# Stepwise changes to a minibinder against a sulfatase-modifying factor-like domain

The target is a sulfatase-modifying factor enzyme-like domain-containing protein from Planctomycetota.

Target sequence: MDLVAVPPGEFIMGSSPRERGHSRYQGPQHRVRITGGFYMGAHEVTQGQYEEVMGTDPSAFRGPRRPVEMVTWNDAREFCRRLSQGEGLTYRLPTEAEWEYACRAGSTTAYSFGDGWDDQGDYLLGGYAWYGRNSDEQTHEVGQKPPNAWGLHGMLGNVREWCQDWFGEYYYWQSPVNDPAGPASGRSRVLRGGSWRSSGADCRSAAREGYTPTVAREYIGFRVVCDPGG

Starting binder sequence: MSKRIEKRLEEIEELFEELREDSRDGFLEEFFELYDAHWDLLEKVYEDLDDEDYDEEEVEEDIELMEEYIDKMKKTVKKLKK

Modelled complex:
Amino acid sequence: MDLVAVPPGEFIMGSSPRERGHSRYQGPQHRVRITGGFYMGAHEVTQGQYEEVMGTDPSAFRGPRRPVEMVTWNDAREFCRRLSQGEGLTYRLPTEAEWEYACRAGSTTAYSFGDGWDDQGDYLLGGYAWYGRNSDEQTHEVGQKPPNAWGLHGMLGNVREWCQDWFGEYYYWQSPVNDPAGPASGRSRVLRGGSWRSSGADCRSAAREGYTPTVAREYIGFRVVCDPGG
Amino acid sequence: MSKRIEKRLEEIEELFEELREDSRDGFLEEFFELYDAHWDLLEKVYEDLDDEDYDEEEVEEDIELMEEYIDKMKKTVKKLKK
């Protein structure tokens, strides 16, 4: 599994109501401190990797280098458990805060590459993501779009990615600064990043959704993080 | 018009800072109902302003109602801090 080292640091999580595409659940903007570094998958978990660990491939869009999809939040957690046991390391889903921190890779713009348009007015998202306008209604192999500044691929589009947290619509209003982990309970788990069927607005770094953790969809997958030292 | 909308957004940001500093355990259901109502008006105002034939009096009335919701939110925050 290709991993990227993500340093500890601080960032501004969420979007301003002045950001095009902002939704009320993506604010308020608030300071978050990631107190410990971690490793993150350079790509979404692929169907080949999932099959090697889980013994099956549930995906609708078949290809060993495509992201795995048709996985529930519970399936993603079980993948992490088995991978941890097999490698003797600690793999898990990212928190929502870790996901956005890594996606931004230091950026404060709507997307990690900028606000979406070049100096000539051309919309740039298609060069960085597989989304509704360019995906031909399917997933694509990981690694075909440029990485962000920290070397992470596919943070924008392709499949939405499960995070550890319960989704709280108003959680940001009461989020702790250090290593927020979401509310203690909820009905939905967090999805980030948008997918092959998403609008451009849903691919912004701050875009977030909640989804029932027992449901599987052909536009929902995940990536892992690995804690240092184990 | 734009300046008045910006003022409302600033007031929401100030409420966030006040809540974050003073309380992490308050029951906020009433606060978020008011916030949603304010947000619905803000979205309506932005849609109206994108229309070159927008009704200035209607937008003004909506902004005044946003101010009323913000005042109620401020009162709610004061109750939570007691």
């Amino acid at each position: 599994m290709d991993l990227v080292a993500v340093p500890p640091g601080e960032f501004i999580m969420g979007s301003s109501p002045r950001e095009r595409g902002h939704s009320r659940y993506q604010g308020p903007q608030h300071r978050v401190r990631i107190t410990g570094g971690f490793y993150m998958g350079a790509h979404e978990v692929t169907q080949g990797q999932y099959e090697e660990v889980m013994g099956t491939d549930p995906s609708a869009f078949r290809g060993p280098r495509r992201p795995v999809e048709m996985v529930t939040w519970n399936d993603a957690r079980e993948f992490c458990r088995r991978l941890s046991q097999g490698e003797g390391l600690t793999y898990r889903l990212p928190t929502e805060a870790e996901w956005e921190y890594a996606c931004r890779a230091g950026s404060t713009t709507a997307y990690s590459f900028g606000d979406g348009w070049d100096d000539q007015g051309d919309y740039l998202l298609g060069g960085y993501a597989w989304y509704g306008r360019n995906s031909d209604e399917q997933t694509h192999e990981v690694g075909q779009k440029p990485p962000n500044a920290w070397g992470l691929h596919g943070m924008l589009g392709n499949v939405r990615e499960w995070c550890q947290d319960w989704f709280g619509e108003y959680y940001y209003w009461q989020s702790p600064v250090n290593d927020p982990a979401g509310p203690a309970s909820g009905r939905s788990r967090v999805l980030r990043g948008g997918s092959w069927r998403s609008s451009g607005a849903d691919c912004r770094s701050a875009a977030r959704e909640g989804y029932t953790p027992t449901v599987a969809r052909e536009y929902i997958g995940f990536r892992v993080v690995c804690d240092p030292g184990g | 018009m734009s300046k008045r909308i910006e003022k409302r957004l600033e007031e929401i940001e100030e409420l966030f800072e006040e809540l974050r500093e003073d309380s992490r355990d308050g029951f906020l259901e009433e606060f978020f109902e008011l916030y949603d109502a304010h947000w619905d008006l803000l979205e309506k105002v932005y849609e109206d302003l994108d229309d070159e034939d927008y009704d200035e009096e209607e937008v003004e009335e909506d902004i005044e109602l946003m101010e009323e919701y913000i005042d109620k939110m401020k009162k709610t925050v004061k109750k939570l801090k007691k």

All structures and binding effects reported here are computed predictions, not measurements.

## 1. F16->I + R24->K

F16->I + R24->K in the binder brings a large predicted loss in complex formation, and the starting design remains the baseline. In that design, F16 on helix 1 lies against target P28, H30 and W173, while the backbone of binder loop residue R24 hydrogen-bonds to target Q174. The variant has no reliably modelled binding mode, and the effects of the two changes cannot be separated.

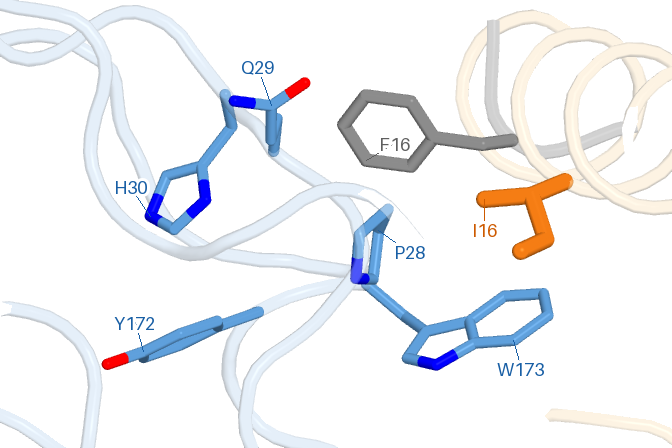
Binder change F16->I, with the old side chain in gray, the new one in orange, and target P28, H30, W173 and their neighbors in blue. Each close-up shows one of several predicted models, with close polar atoms joined by dashes; only those that persist from model to model count as bonds in the text.

## 2. E6->K + E13->K + F16->A

E6->K + E13->K + F16->A is predicted to be unfavorable for binding and is not retained. In the baseline, E6 and E13 on helix 1 both form salt bridges with target R18. Lysines would put positive charges beside that arginine, and alanine removes the ring that reaches target P28, H30 and W173. Either effect could contribute, although the variant's placement is too uncertain to show it.

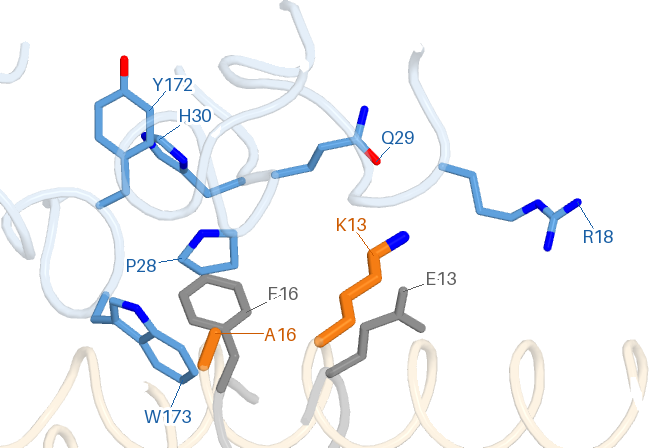
Binder changes F16->A + E13->K, with target R18, P28, H30 and W173.

## 3. R24->P

R24->P in the binder is expected to raise affinity for the target, and it enters the baseline. The backbone hydrogen bond to target Q174 disappears and proline only grazes that residue, so the contacts do not explain the gain. Proline restricts backbone motion and may hold the loop between helices 1 and 2 in a shape suited to binding.

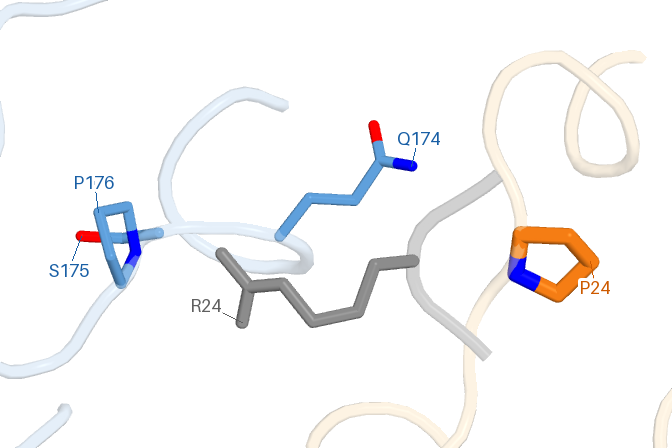
Binder change R24->P, with target Q174, S175 and P176.

## 4. L9->V + F31->W + F32->L

The binder with L9->V + F31->W + F32->L is predicted to bind far less avidly than the baseline, which stands. Beforehand, L9 on helix 1 contacts target P17 and R18. On helix 2, F31 meets target W173, and F32 meets both Y170 and W173. No dependable complex emerges for the variant. Enlarging one ring while removing its neighbor may spoil the fit around W173, but the shorter valine could also matter.

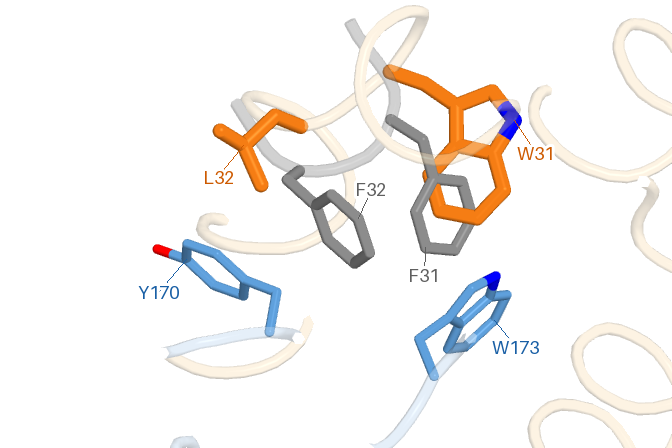
Binder changes F32->L + F31->W, with target Y170 and W173.

## 5. W39->F + K82->Q

For W39->F + K82->Q, the computed consequence is a gain in binding, and both changes are carried forward. W39 on helix 2 rests against target P17, H22 and R24, whereas the smaller F39 lies along the consecutive target loop residues H22, S23 and R24. Binder position 82, at the C-terminus, has no persistent target contact in either form. A better ring fit at position 39 is therefore the likelier cause, though it is not tested alone.

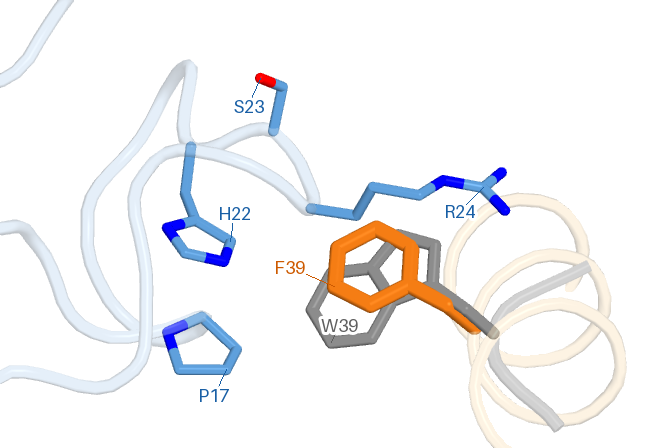
Binder change W39->F, with target P17, H22, S23 and R24.

## 6. E10->D + D25->G + F32->Y

E10->D + D25->G + F32->Y is strongly unfavorable for predicted binding, leaving the baseline unchanged. Of the original binder residues, E10 only brushes target R18, D25 in the loop makes no lasting contact, and F32 sits against target Y170 and W173. The changes shorten an acid, loosen the loop and add a ring hydroxyl. The variant cannot be placed reliably, and the old contacts do not account for so large a loss.

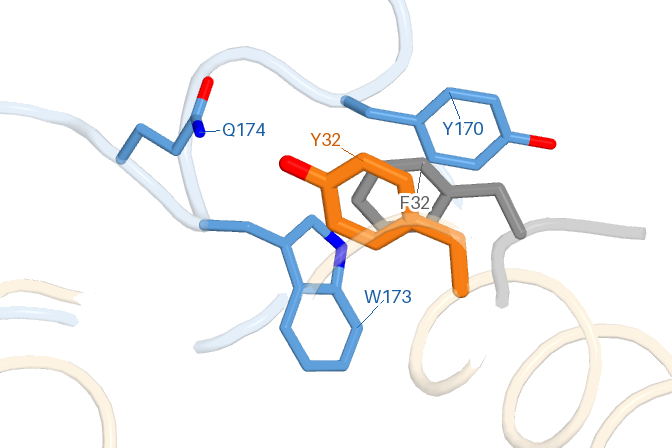
Binder change F32->Y, with target Y170, W173 and Q174.

## 7. E17->F + D25->G + G26->I

E17->F + D25->G + G26->I is expected to increase affinity, and this variant becomes the baseline. E17 on helix 1 has no stable partner, but F17 reaches target I12 and Q29. In the binder loop, G25 lightly touches target Q174, and position 26 remains without a lasting contact.

The binder also shifts on the target. Its L9 leaves target P17 and R18, and its I12 leaves target W173. In exchange, binder E13 gains a hydrogen bond to target S16 and contact with P17, and binder R20 meets target P28. The added nonpolar surface of F17 plausibly helps, but the loop changes may share in both the shift and the gain.

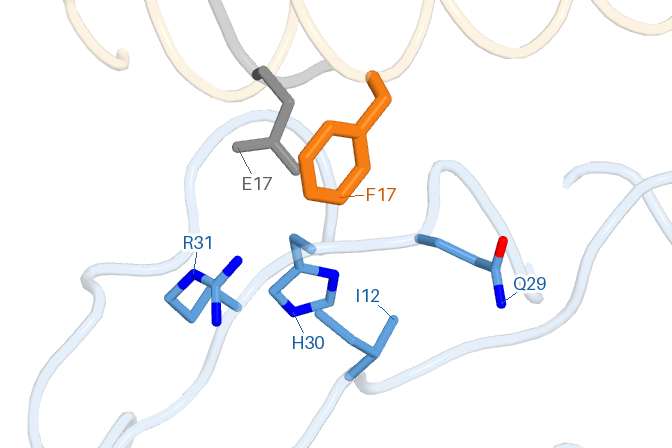
Binder change E17->F, with target I12, Q29, H30 and R31 and the old binder superimposed on the new pose.

## 8. E13->Y + R20->Y + F39->W

With E13->Y + R20->Y + F39->W, the binder is expected to bind much less avidly than the baseline, and the changes are dropped. Y13 still lies against target P17 and R18 but lacks the glutamate's salt bridge to R18 and hydrogen bond to S16. Binder R20, on helix 1, contacts target P28, H30 and W173 and hydrogen-bonds to the backbone of Y172 and S175. Y20 trades those bonds for one to target H22, while W39 loses target S23. The larger rings still find partners, which suggests that packing does not replace the specific polar bonds.

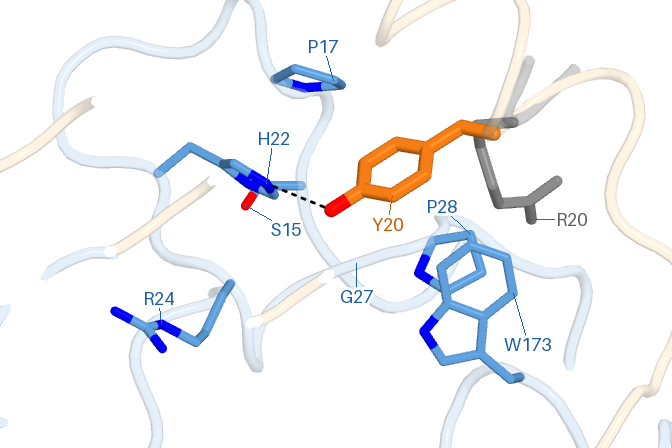
Binder change R20->Y, with target P17, H22, G27, P28 and W173 and the old binder superimposed on the new pose.

## 9. E13->V + R20->E + F39->W

E13->V + R20->E + F39->W produces a large computed loss in binding, so the baseline holds. V13 keeps contact with target P17 and R18, but its side chain can form neither a salt bridge nor a hydrogen bond. E20 touches target P17, P28 and W173 without bonding to the backbone of Y172 and S175, consistent with a carboxylate lacking arginine's hydrogen-bond donors. W39 keeps the partners of F39. The binder moves, and its F16 and L19 lose target W173. Missing polar anchors are again a plausible cause, although both this variant and the previous one also restore W39.

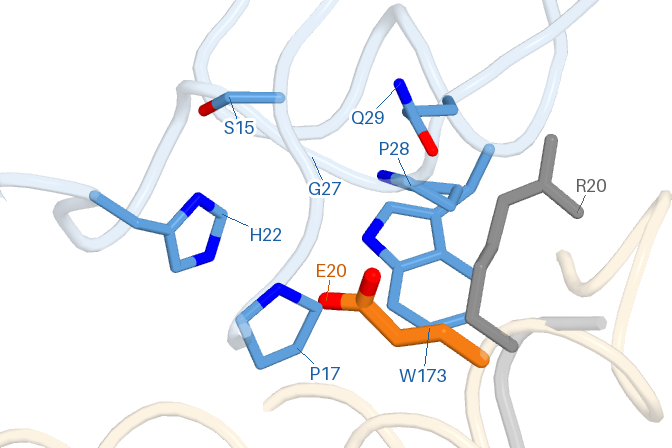
Binder change R20->E, with target P17, P28 and W173 and the old binder superimposed on the new pose.

## 10. L19->Y + F27->L + F39->L

L19->Y + F27->L + F39->L is modelled as highly unfavorable for binding and is discarded. In the baseline, L19 on helix 1 contacts target W173, loop residue F27 contacts W173 and Q174, and F39 covers target H22, S23 and R24. The variant yields no trustworthy arrangement. Tyrosine may crowd W173, and the leucines may fail to fill the space left by flat rings.

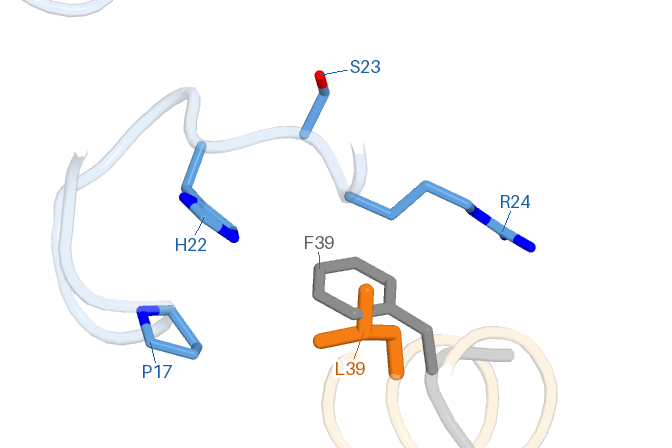
Binder change F39->L, with target P17, H22, S23 and R24 and the variant superimposed on the earlier design's pose.

## 11. F16->I + F32->Y + L42->Q

F16->I + F32->Y + L42->Q is expected to raise affinity, and all three changes join the baseline. I16 preserves contact with target W173, and Q42 on helix 2 preserves contact with target P17. Y32 stays against target Y170 and W173 and adds a hydrogen bond to Q174, a possible source of the gain. Elsewhere, binder F17 picks up target H30. Target R24 gains packing from binder D36 but loses its interactions with binder Y35 and E43.

F16->I and F32->Y also occur in variants 1 and 6, both large predicted losses. Their value may depend on the accompanying changes or on the binding position adopted in variant 7.

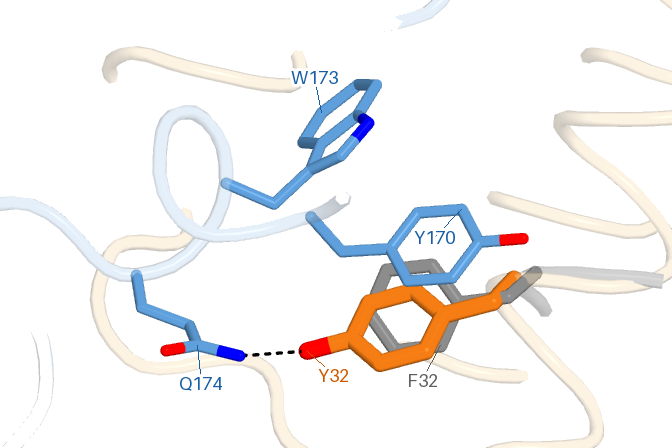
Binder change F32->Y, with target Y170, W173 and Q174.

## 12. F31->W + Y32->W + M73->V

The binder carrying F31->W + Y32->W + M73->V is predicted to bind far more weakly than the baseline and does not replace it. Binder F31, Y32 and the helix 3 residue M73 all adjoin target W173. Two bulky indoles could overfill this site and remove the hydroxyl available to target Q174, while valine lacks methionine's reach. These remain inferences because the variant's complex is poorly defined.

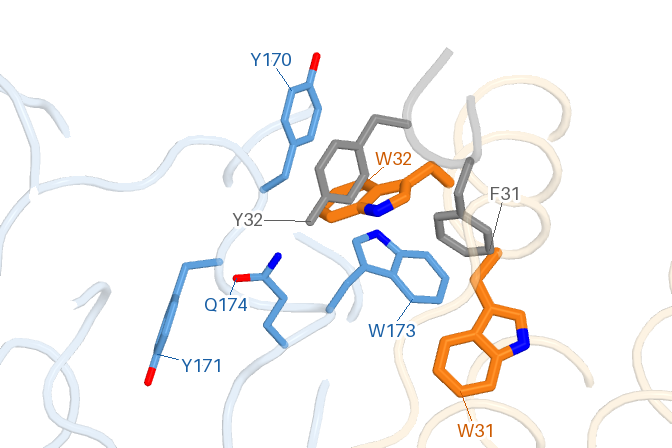
Binder changes Y32->W + F31->W, with target Y170, Y171, W173 and Q174.

## 13. E10->D + E21->D

E10->D + E21->D makes essentially no difference to predicted complex formation, and the baseline is kept. On helix 1, D10 turns a marginal contact with target R18 into a salt bridge. D21 forms a salt bridge with target R31, whereas E21 lies against that residue and hydrogen-bonds to its backbone. The new charge pairs may simply offset what is lost, or add little because water competes for them.

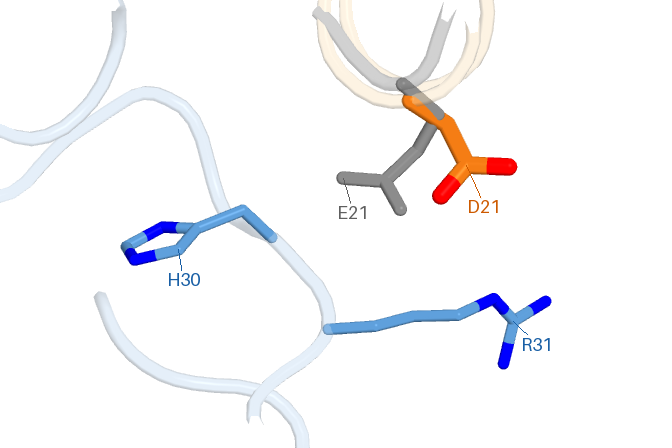
Binder change E21->D, with target H30 and R31.

## 14. L65->E

L65->E is computed to be very unfavorable for binding and is not adopted. Neither residue at this helix 3 position makes sustained contact with the target, yet the binder shifts. Its E13 loses interactions with target S16, P17 and R18, while its E6 pairs with R18 and its F17 reaches target P28 and W173. Leucine may support packing between the binder's helices, in which case a charge here would disturb the interface indirectly.

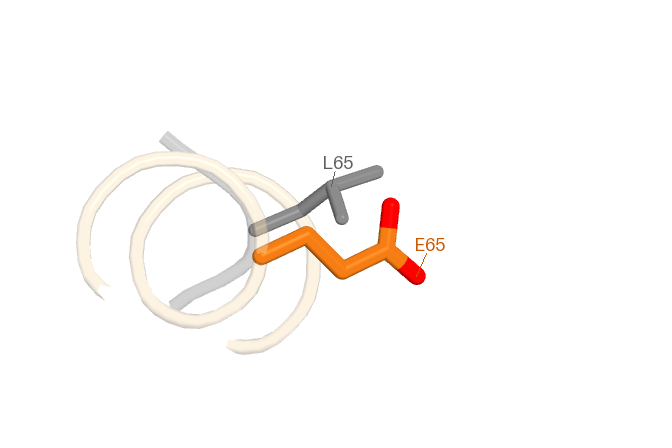
Binder change L65->E, with the old binder superimposed on the new pose and no target residue near enough to be drawn.

## 15. P24->M + Y32->I + Y35->L

P24->M + Y32->I + Y35->L is expected to lower affinity, and the baseline stays. Binder M24 contacts target Q174, where proline only skims W173 and S175. I32 retains target Y170 but loses W173 and the hydrogen bond to Q174, and L35 on helix 2 still meets W173. As the binder repositions, its F39 gains target Y170 and W173, but its E13 loses the bonds to S16 and R18 and its F17 leaves target I12. Both the missing rings and a more flexible loop could contribute.

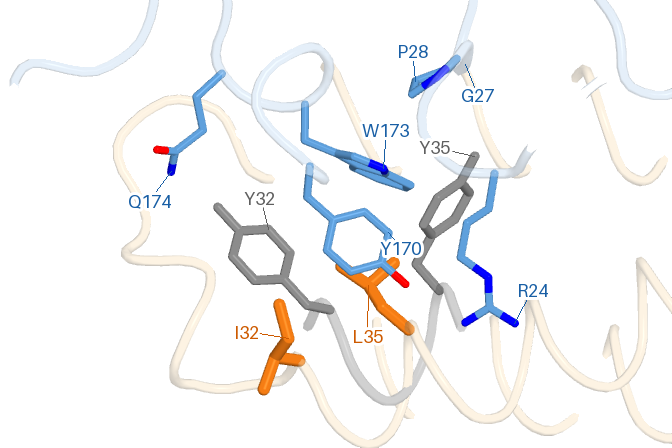
Binder changes Y35->L + Y32->I, with target R24, Y170, W173 and Q174.

## 16. G25->Y + F31->Y + Y46->Q

With G25->Y + F31->Y + Y46->Q, predicted binding is far weaker than for the baseline, which is retained. Binder G25 makes a main-chain hydrogen bond with the backbone of target W173, F31 rests against the same residue, and Y46 on helix 2 contacts target R18. The variant has no well-defined position on the target. Replacing glycine may disfavor the loop shape behind that bond, although a hydroxyl at position 31 or the lost ring at 46 could also be responsible.

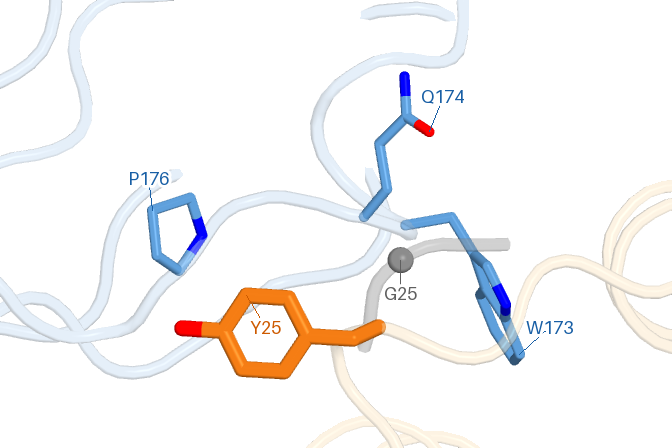
Binder change G25->Y, with target W173, Q174 and P176.

## 17. E10->K

E10->K has no appreciable effect on computed binding, and the baseline keeps E10. The glutamate is only at the edge of target R18, and lysine makes no consistent contact. Together with variant 13, this tolerance of charge reversal suggests that binder position 10 is peripheral.

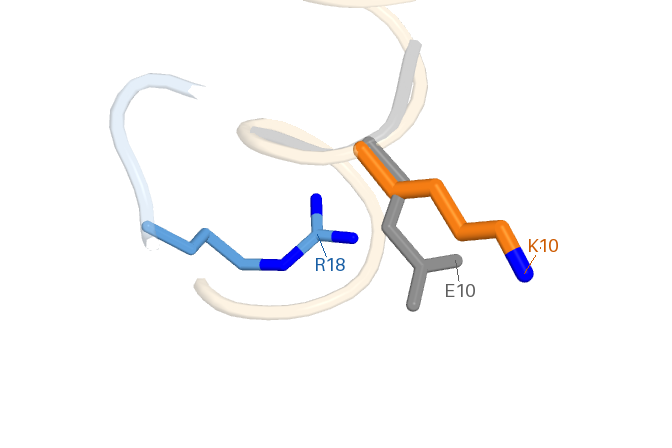
Binder change E10->K, with target R18.

## The best design and what the predictions favor

The best design is variant 11, with far better predicted binding than the start and a confidently modelled interface. It carries F16->I + E17->F + R24->P + D25->G + G26->I + F32->Y + W39->F + L42->Q + K82->Q.

Final binder sequence: MSKRIEKRLEEIEELIFELREDSPGIFLEEFYELYDAHFDLQEKVYEDLDDEDYDEEEVEEDIELMEEYIDKMKKTVKKLKQ

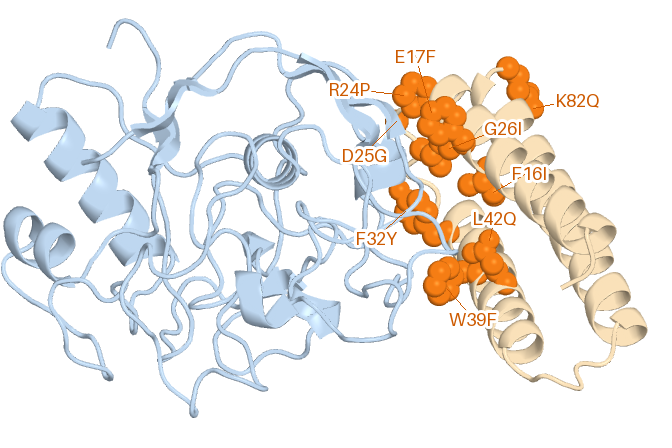
The whole final complex, with the target in pale blue, the binder in pale orange and side chains that differ from the start as orange spheres.

Most changes are tested in groups, so preferences at single positions are largely inferred. The predictions favor a binder that surrounds target W173 with nonpolar and aromatic side chains, here I16, L19, F31, Y32, Y35 and M73. Tyrosine suits position 32, where it also reaches target Y170 and Q174. Phenylalanine is favored at binder position 17, against target I12, Q29 and H30, and at position 39, against target H22, S23 and R24. The favored binder loop has proline at 24 and glycine at 25.

Polar anchors complete the modelled interface. These are an acid at binder position 13 for target S16 and R18, an arginine at 20 for the backbone of target Y172 and S175, and an acid at 36, never varied, for target R24 and Y170.

The predictions argue against giving up the charged residues at binder positions 13 and 20, enlarging F31, replacing the rings at 32 or 39 with aliphatic side chains, or putting an acid at position 65, even though it lies outside the interface.